Maturing an antibody against a RraB-family protein in silico, round by round

The target is a regulator of ribonuclease activity B domain-containing protein from Bhargavaea, and the binder is an antibody Fv. Structures and outcomes alike are computed: each verdict reflects predicted interface quality, and no experiment stands behind it.

Target: MFPNDDDGLVLQMLKDEGIDFSIPQPLDFAISCPDKRSAKKILKALKREGFTAEIEEDEGEWSCYAFVVTHLDYDTIVEIQERLHQLATPFDGQSDGWGVMVVPED

Starting design, heavy chain (HC) then light chain (LC): VH: EVQLVESGGGLVQPGGSLRLSCAASEFTSSLRGMSWVRQAPGKGLEWVSVITRDGYTSYADSVKGRFTISRDSSKNTLYLQMNSLRAEDTAVYYCARAGVWYTIKYWGQGTLVTVSS VL: DIQMTQPPSPLFASVGDRVTITCRASQSIAYFLAWYQQKPGKAPKLLIYKASTLKSGVPSRFSGSGSETEFTLTISSLQPDDFATYYCQQTFVTPWTFGQGTKVEIK

The two are predicted to dock like this:
Amino acid sequence: MFPNDDDGLVLQMLKDEGIDFSIPQPLDFAISCPDKRSAKKILKALKREGFTAEIEEDEGEWSCYAFVVTHLDYDTIVEIQERLHQLATPFDGQSDGWGVMVVPED
Amino acid sequence: EVQLVESGGGLVQPGGSLRLSCAASEFTSSLRGMSWVRQAPGKGLEWVSVITRDGYTSYADSVKGRFTISRDSSKNTLYLQMNSLRAEDTAVYYCARAGVWYTIKYWGQGTLVTVSS
Amino acid sequence: DIQMTQPPSPLFASVGDRVTITCRASQSIAYFLAWYQQKPGKAPKLLIYKASTLKSGVPSRFSGSGSETEFTLTISSLQPDDFATYYCQQTFVTPWTFGQGTKVEIK
């Protein structure tokens, strides 16, 4: 039973596929960055806050990624996105969603 | 910018083995998944295998038990060990790196594997 | 496995045409849908991810729409550079299956 938004939709579909919500999963959170300088500052802010993170360039576009191992919990995922947004906005960055590369069960 | 360069393709007889390598110019970490995707001559794309950030692996049914994906983070290299090769494994093999939405943002140029007597 | 179905190839079109290519999933994949363009002898190139988000550097004449099971790639005014094969891919759950491809050819 999840809220009717993009985060809730993803969580409901993962639950319907039988993904184990009782264990932590490796989540990836994206942050869009206007340029390299912003991406580097955001990366530094994320690492200072304790996030595992990296930056990436693709055809002149810059992104920062945070990697968090945590439970598939709606409130937790929203809270992380809000915190990443707060850390990014001073440097003109924006939280840009999340995903999980879920390992198929045996 | 990420550049992916495959190598190790060639001609091999049925039942033979090959190991494909994929060198990455900027292998910032093992934090995101790497994949192999293949394309038989004149055919569509077929996903082959993935190794995830945490080291879990998954394979298409058509290659399960015969192919093994692995990586060596110290060399920024992804591998595909292909054993018991069959004619239907003939394809261009692409090394691929997924982004957050698990789409393939980075493709290598491919290496051709031909399995023929 | 989730099957992805595209219309039969080829799709014949002229420069300037509005071209639509559909992709149908055998079960809901929400918005976990990508579109790729491939030209002969080249690796595929990502055009659209998350069903409707245009990858940086892709011309604005490309757009994507749809959700759950039915998706559409649209080229608003076909250009000579757009004659290619287009693949959809679901990225919700492994195996991350591709559609069989739709080749856009000159009429």

Residues are numbered sequentially along each chain, not by an antibody scheme. In the starting model, the LC covers the target's helices. Its CDR-L1 residues Ala30, Tyr31 and Phe32 meet target Leu9, Val10 and Met13, Phe92 of CDR-L3 sits on Met13 and Glu17, and Lys55 of CDR-L2 forms salt bridges with Asp58 and Glu59. The HC covers the strands and the end of the chain. Arg32, Arg97 and Lys105 pair with the acidic residues Glu54 and Glu56, while Tyr102 in CDR-H3 lies along Gly99, Val100 and Met101. The surface is thus mostly greasy patches ringed by negative charge. Each round tests one or two replacements on the parent sequence, meaning the best design so far.

Round 1. The replacements are HC T28R + LC S56A. In the parent sequence, Thr28 of CDR-H1 hydrogen-bonds to target Glu54, and Ser56 of CDR-L2 packs against target Glu61. What the T28R + S56A variant does to predicted binding, relative to the parent sequence, is essentially nothing, so neither replacement is kept. Arg28 makes only slight contact with Glu54, and Ala56 still rests on Glu61. Arginine's positive charge should suit an acidic neighbor, but with so little contact it probably adds little here.

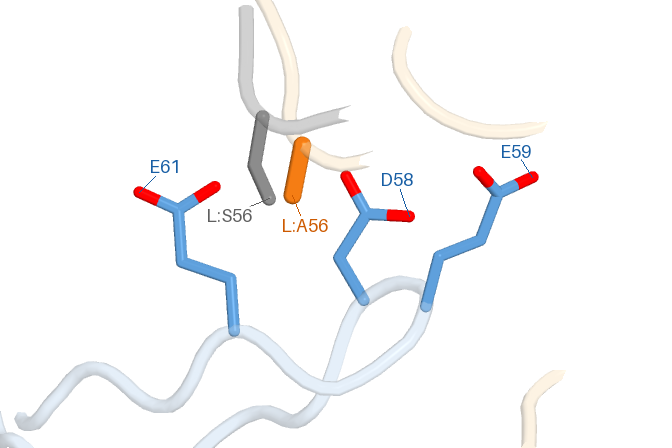
Close-up of LC S56A with target residues Asp58, Glu59 and Glu61; the old side chain is gray, the new one orange and the target's residues blue. Each close-up shows one of several predicted models, with close polar atoms joined by dashes; the text follows the consensus of the predictions, so the two can differ.

Round 2. The replacements are HC R53W + HC Y102D. Arg53 of CDR-H2 packs on target Pro26 and Phe67 and forms a salt bridge with Asp28. Tyr102 of CDR-H3 packs on Gly99, Val100 and Met101 and hydrogen-bonds to their backbone. R53W + Y102D leaves the predicted hold of the binder on the target as it was, and the parent sequence stays. Trp53 covers Pro26, Phe67, Val68 and Val69, while Asp102 has no lasting contact with the target. The broad aromatic surface at position 53 may offset what is lost at both positions, though the pair cannot show this.

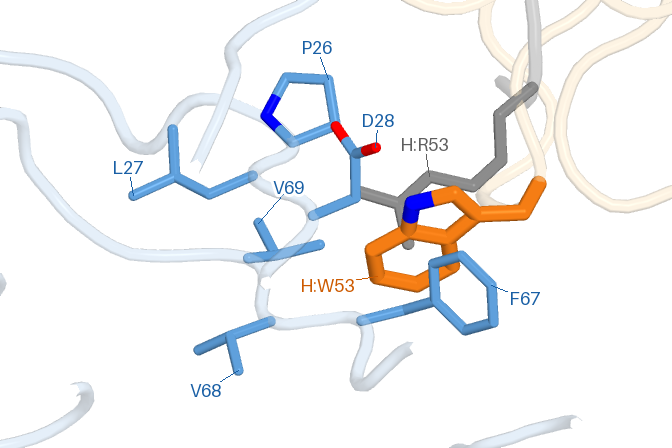
Close-up of HC R53W with target residues Pro26, Leu27, Asp28, Phe67, Val68 and Val69.

Round 3. The replacement is LC T94V, in CDR-L3, where Thr94 only grazes target Pro104. The computed log entry reads: T94V against the parent sequence, equivalent. The parent sequence is unchanged. Val94 touches Val102 and Pro104 just as lightly. The two side chains are close in size, and at a spot with so little contact, trading a hydroxyl for a methyl probably matters little.

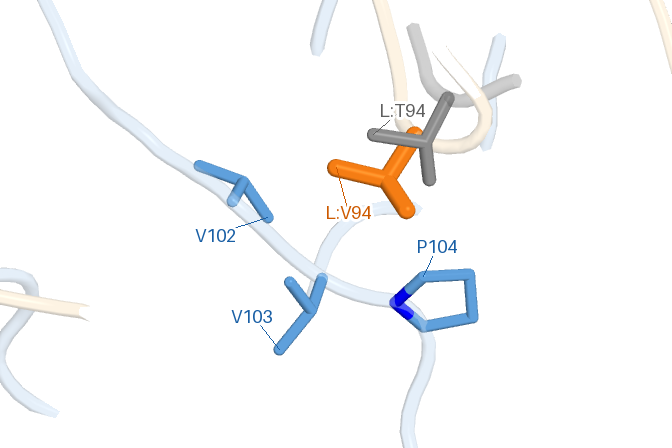
Close-up of LC T94V with target residues Val102, Val103 and Pro104.

Round 4. The replacement is HC R53W, now without a partner. As before, Arg53 packs on target Pro26 and Phe67 and pairs with Asp28. Our calculations indicate that R53W is neutral toward complex formation with the target, and Arg53 stays. Trp53 packs on Pro26, Phe67 and Val69 but gives up the salt bridge. A likely reading is that extra aromatic packing and a lost charge pair roughly cancel.

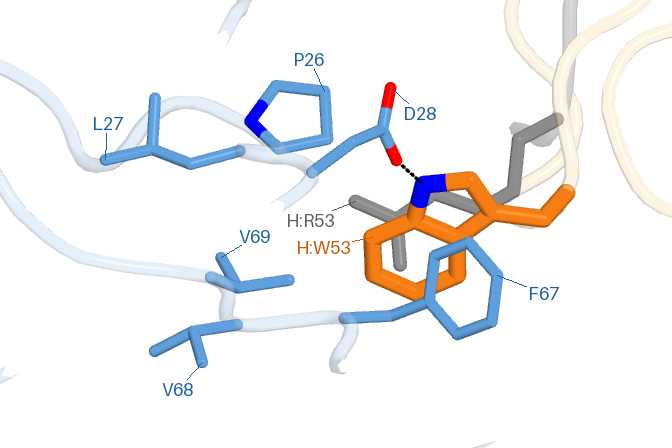
Close-up of HC R53W, tested alone, with target residues Pro26, Leu27, Asp28, Phe67, Val68 and Val69.

Round 5. The replacement is LC S56K. Ser56 of CDR-L2 packs on target Glu61, in a stretch rich in acidic residues. If the binder undergoes S56K, its complex with the target is expected to form as readily as before, so Ser56 remains. Lys56 still packs on Glu61 and adds a hydrogen bond to the backbone of Gly60, but the model shows no salt bridge. Without that charge pairing, the longer basic side chain may have little advantage over serine.

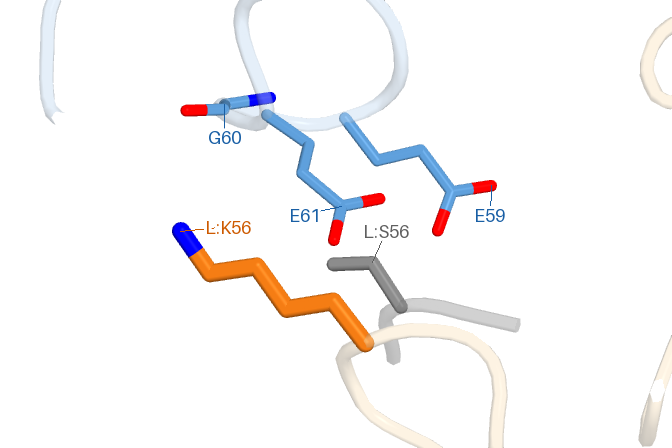
Close-up of LC S56K with target residues Glu59, Gly60 and Glu61.

Round 6. The replacement is HC T52G. Thr52 of CDR-H2 packs on target Met101 and Val103, near the end of the target chain. T52G has no predicted effect on binding, and Thr52 is retained. Gly52, with no side chain, keeps only a faint touch on Met101. The packing lost here was probably a small part of the total, since threonine itself offers only a small surface.

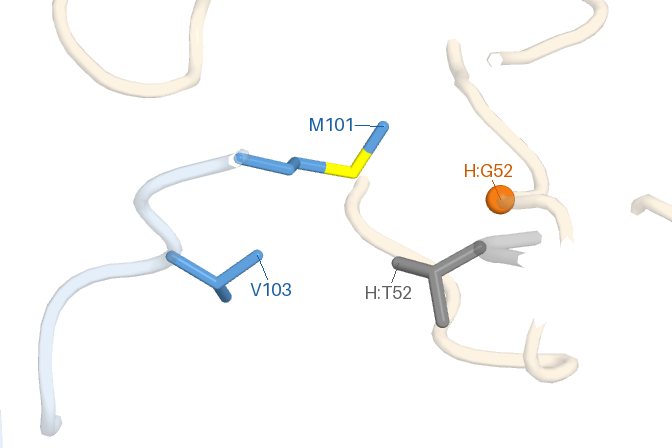
Close-up of HC T52G with target residues Met101 and Val103.

Round 7. The replacement is HC R53F, at the CDR-H2 position that packs on target Pro26 and Phe67 and pairs with Asp28. What the R53F variant does to predicted binding, relative to the parent sequence, is essentially nothing, and Arg53 stays again. Phe53 packs on Pro26, Phe67 and Val69 without the salt bridge. As with tryptophan, aromatic contact seems to stand in for the charge pair without surpassing it.

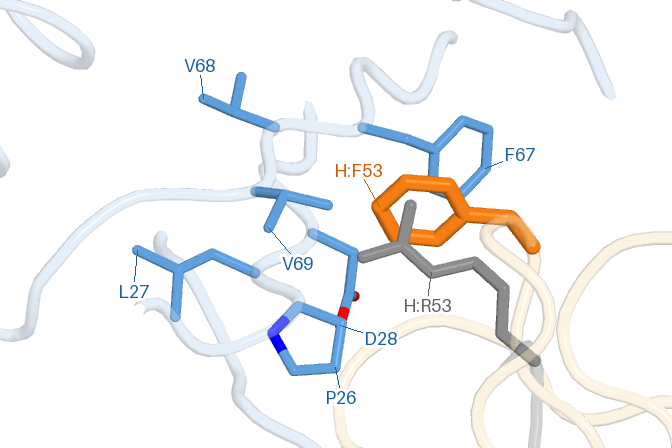
Close-up of HC R53F with target residues Pro26, Leu27, Asp28, Phe67, Val68 and Val69.

Round 8. The replacement is HC L31P. Leu31 belongs to CDR-H1 and has no stable contact with the target in the parent model. L31P leaves the predicted hold of the binder on the target as it was, and the parent sequence carries on. Pro31 brushes Glu54 and little else. Since the old side chain contributed no clear contact, there was probably little to lose.

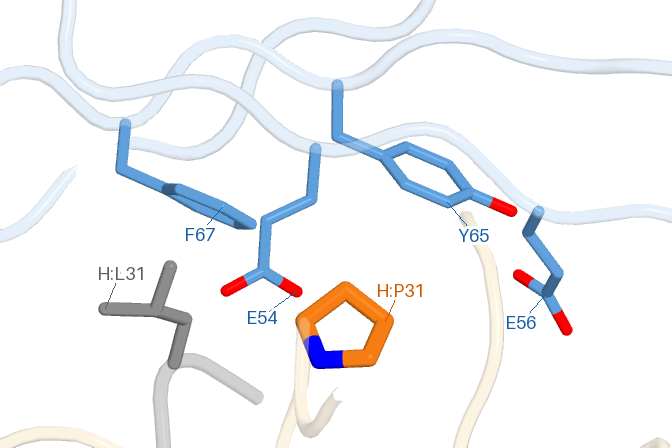
Close-up of HC L31P, with the old binder laid onto the new pose, and target residues Glu54, Glu56, Tyr65 and Phe67.

Round 9. The replacement is LC S56P, at the CDR-L2 position resting on target Glu61. The computed log entry reads: S56P against the parent sequence, equivalent. Ser56 stays in place. Pro56 still packs on Glu61, which fits the flat result: the contact at this position seems to need no particular side chain.

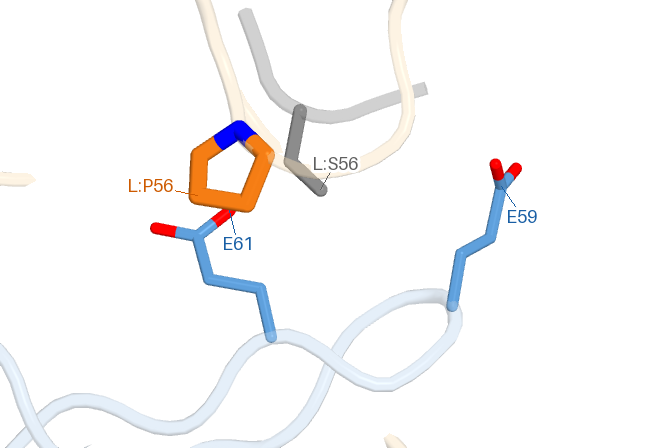
Close-up of LC S56P with target residues Glu59 and Glu61.

Round 10. The replacements are HC Y102W + LC F92W. Tyr102 packs on target Gly99, Val100 and Met101 and hydrogen-bonds to their backbone, while Phe92 of CDR-L3 packs on Met13 and Glu17. Our calculations indicate that Y102W + F92W is neutral toward complex formation with the target, and neither replacement is adopted. Trp102 keeps Val100 and Met101, with a hydrogen bond to the backbone of Val100. Trp92 holds Met13 and Glu17 and also reaches Leu14. Both positions stay aromatic, which may be why the pair holds level.

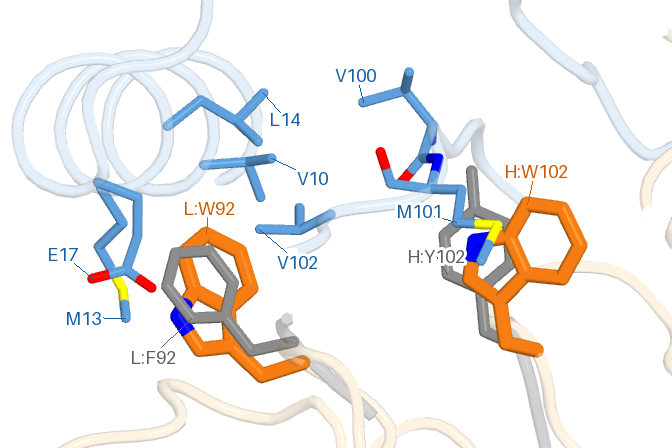
Close-up of HC Y102W and LC F92W with target residues Val10, Met13, Leu14, Glu17, Val100, Met101 and Val102.

Round 11. The replacement is LC S28N, in CDR-L1, where Ser28 only skims target Met13. If the binder undergoes S28N, its complex with the target is expected to form as readily as before, so Ser28 stays. Asn28 now packs properly on Met13. A polar amide is a modest partner for a greasy methionine, which may be why the added contact brings no visible gain.

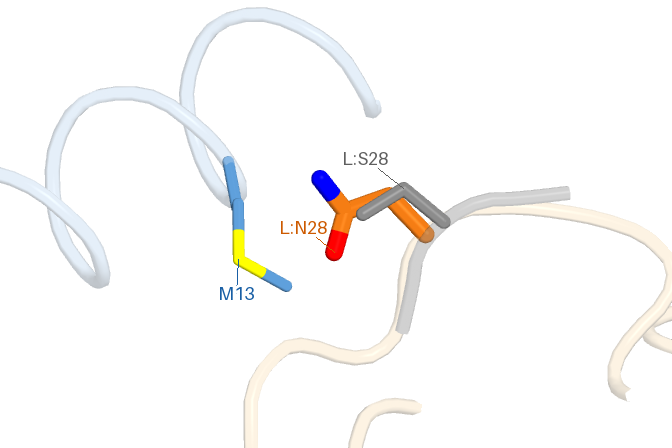
Close-up of LC S28N with target residue Met13.

Round 12. The replacement is HC Y102F, which removes only the hydroxyl of Tyr102, the CDR-H3 residue packed on target Gly99, Val100 and Met101 and hydrogen-bonded to their backbone. Y102F is predicted to weaken binding, and Tyr102 is kept. The model cannot place Phe102 reliably, so its contacts cannot be read. Losing the hydroxyl may hurt, but Asp102 also lost these contacts in round 2, alongside R53W, without a penalty. The contacts therefore leave this result only partly explained.

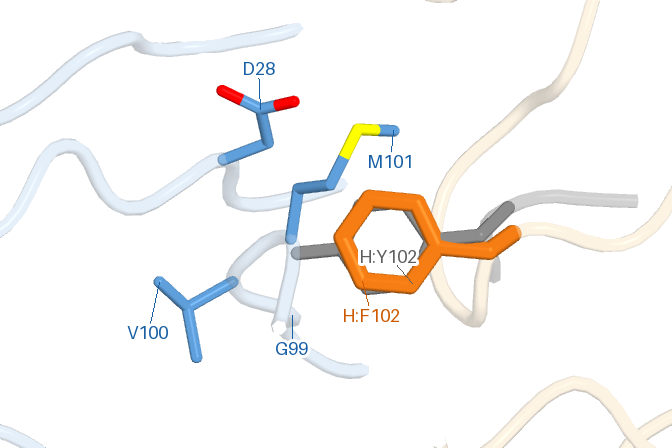
Close-up of HC Y102F with target residues Asp28, Gly99, Val100 and Met101.

Round 13. The replacement is LC A30L. Ala30 of CDR-L1 packs on target Leu9 and Met13, on the helical face. What the A30L variant does to predicted binding, relative to the parent sequence, is improve it, so Leu30 joins the parent sequence. It packs on Leu9, Val10 and Met13, and nearby LC Phe92 also gains contact with Leu14. A larger hydrophobic side chain probably suits this greasy patch better than alanine's single methyl.

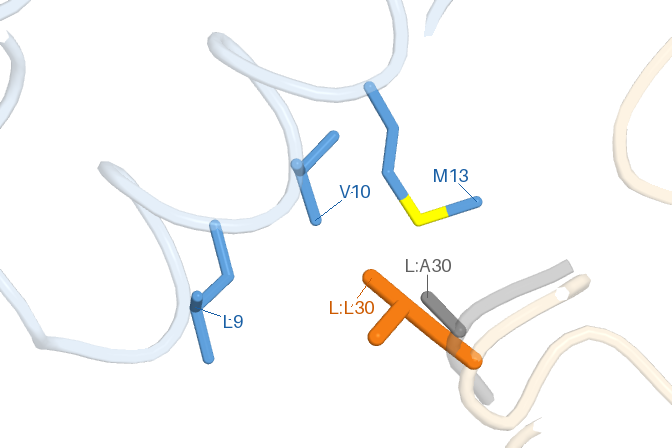
Close-up of LC A30L with target residues Leu9, Val10 and Met13.

Round 14. The replacements are HC D54E + HC Y56M, both in CDR-H2. In the current parent model, Asp54 barely reaches target Pro26, and Tyr56 has no settled contact. D54E + Y56M leaves the predicted hold of the binder on the target tighter, and both replacements are carried forward. Glu54 of the HC packs on Pro26 and Met56 on Val103. The longer acid and the flexible, hydrophobic methionine may each add contact, but they were only tested together, so the gain cannot be divided between them.

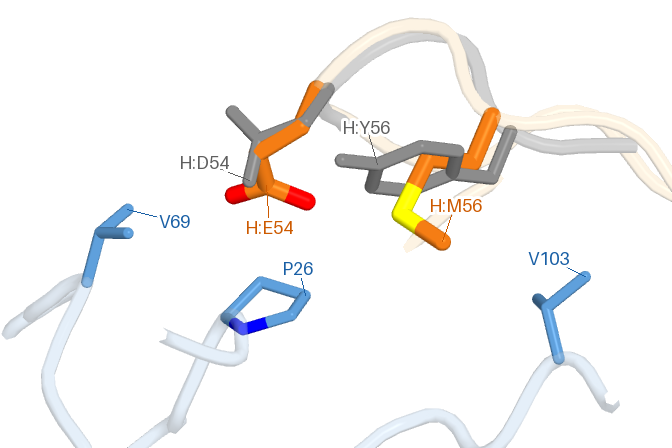
Close-up of HC D54E and HC Y56M with target residues Pro26, Val69 and Val103.

Round 15. The replacement is LC F92D. Phe92 of CDR-L3 now packs on target Met13, Leu14 and Glu17. The computed log entry reads: F92D against the parent sequence, worse. Phe92 stays. Asp92 keeps Met13 but loses Leu14 and sets its negative charge close to that of Glu17. Lost hydrophobic surface and like-charge repulsion together offer a likely explanation.

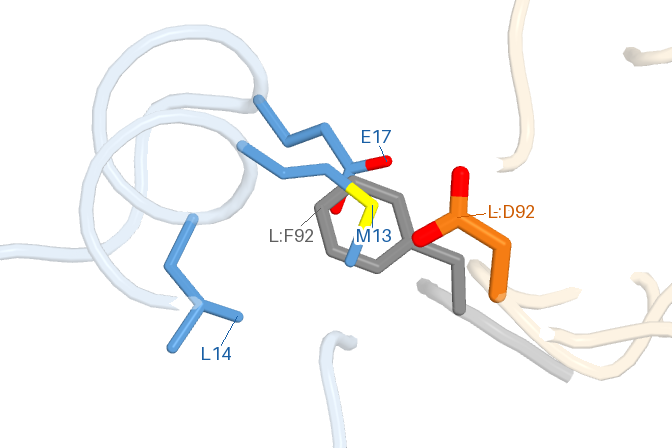
Close-up of LC F92D with target residues Met13, Leu14 and Glu17.

Round 16. The replacement is LC K55V. Lys55 of CDR-L2 forms salt bridges with target Asp58 and Glu59. Our calculations indicate that K55V strongly disfavors complex formation with the target, a large drop, and Lys55 is kept. Val55 makes only slight contact with Glu61. An uncharged side chain cannot answer this acidic stretch, which probably accounts for much of the loss.

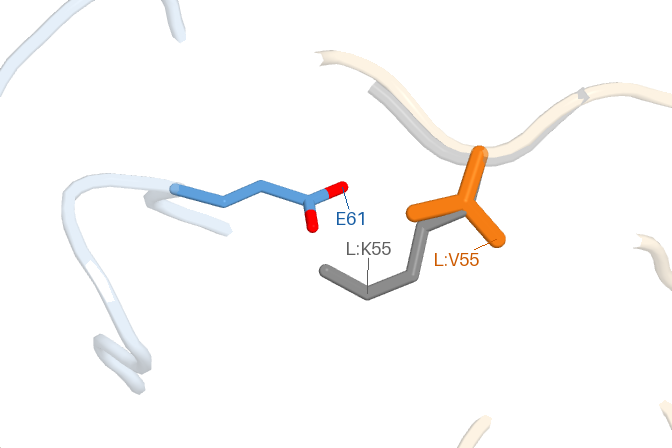
Close-up of LC K55V, with the old binder laid onto the new pose, and target residue Glu61.

Round 17. The replacement is LC I29S, in CDR-L1, where Ile29 lightly touches target Met13. If the binder undergoes I29S, its complex with the target is expected to form less readily, so Ile29 stays. Ser29 touches Met13 just as lightly, though LC Gln27 loses its hydrogen bond to Glu17. Direct contacts explain little here; perhaps the hydrophobic isoleucine helps to support the loop.

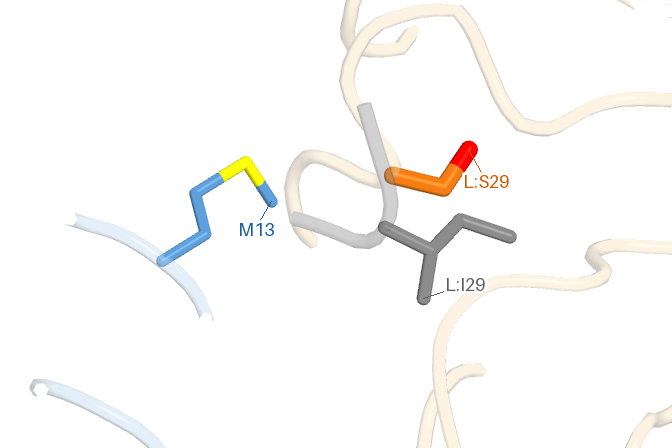
Close-up of LC I29S with target residue Met13.

Round 18. The replacement is HC T28D. In the current parent model, Thr28 of CDR-H1 has no lasting contact with the target. T28D is predicted to improve binding, and Asp28 enters the parent sequence. Its backbone hydrogen-bonds to target Glu54, and HC Arg32 now forms salt bridges with Glu54 and Glu56. An acid beside Glu54 looks unfavorable on charge alone, so the benefit may come from the restored Arg32 pairing instead.

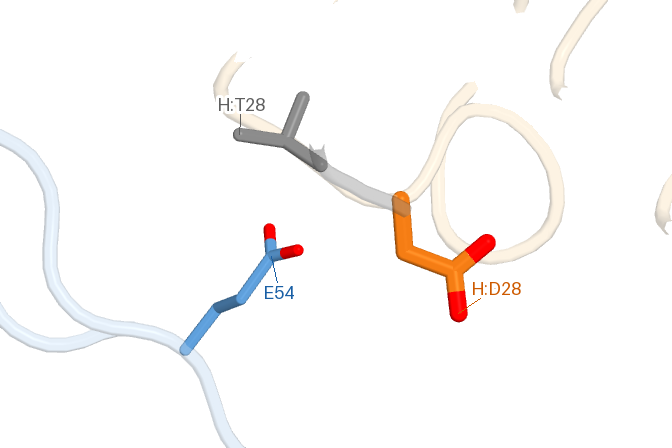
Close-up of HC T28D with target residue Glu54.

The overall best is the design from round 18, which carries HC T28D, D54E and Y56M and LC A30L. It is predicted to be far better than the starting design.

Final design, HC then LC: VH: EVQLVESGGGLVQPGGSLRLSCAASEFDSSLRGMSWVRQAPGKGLEWVSVITREGMTSYADSVKGRFTISRDSSKNTLYLQMNSLRAEDTAVYYCARAGVWYTIKYWGQGTLVTVSS VL: DIQMTQPPSPLFASVGDRVTITCRASQSILYFLAWYQQKPGKAPKLLIYKASTLKSGVPSRFSGSGSETEFTLTISSLQPDDFATYYCQQTFVTPWTFGQGTKVEIK

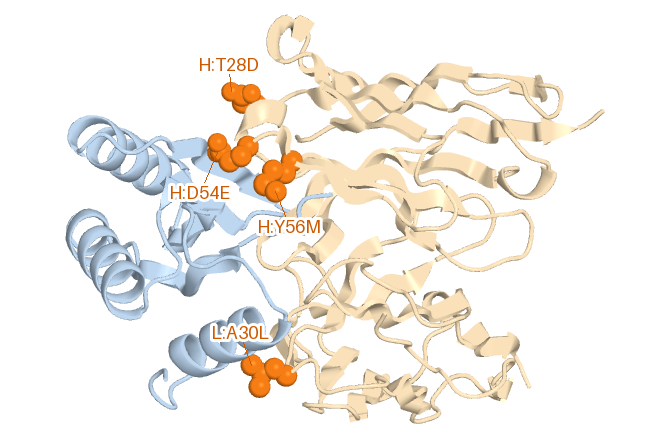
The whole final complex, with the target pale blue, the binder pale orange and the side chains that differ from the start as orange spheres.

What does this target want from a binder? On its helical face, around Leu9, Val10, Met13 and Leu14, the predictions favor hydrophobic side chains: leucine over alanine at LC 30, and an aromatic at LC 92, where aspartate beside Glu17 does harm. LC 29 should stay hydrophobic, although its contacts do not show why. Along the acidic stretch, the clearest need is a basic residue at LC 55, since valine there costs the most. HC Arg32, Arg97 and Lys105 also pair with acidic target residues in the final model, so they are sensible to keep, though none was tested by replacement.

In CDR-H2, glutamate at HC 54 and methionine at HC 56 are favored as a pair. HC 53 accepts arginine, tryptophan or phenylalanine about equally. At HC 28, aspartate helps in the later background, while arginine, tested earlier with another replacement, did not, so charge matching alone is a poor guide. At HC 102, tyrosine is the safe choice: phenylalanine is predicted to be worse, while tryptophan and aspartate held level only in combination with other replacements. LC 56 tolerates varied side chains, so it is a less promising place to look for gains. Above all, the predictions advise against removing the positive charge at LC 55 or placing a negative one at LC 92.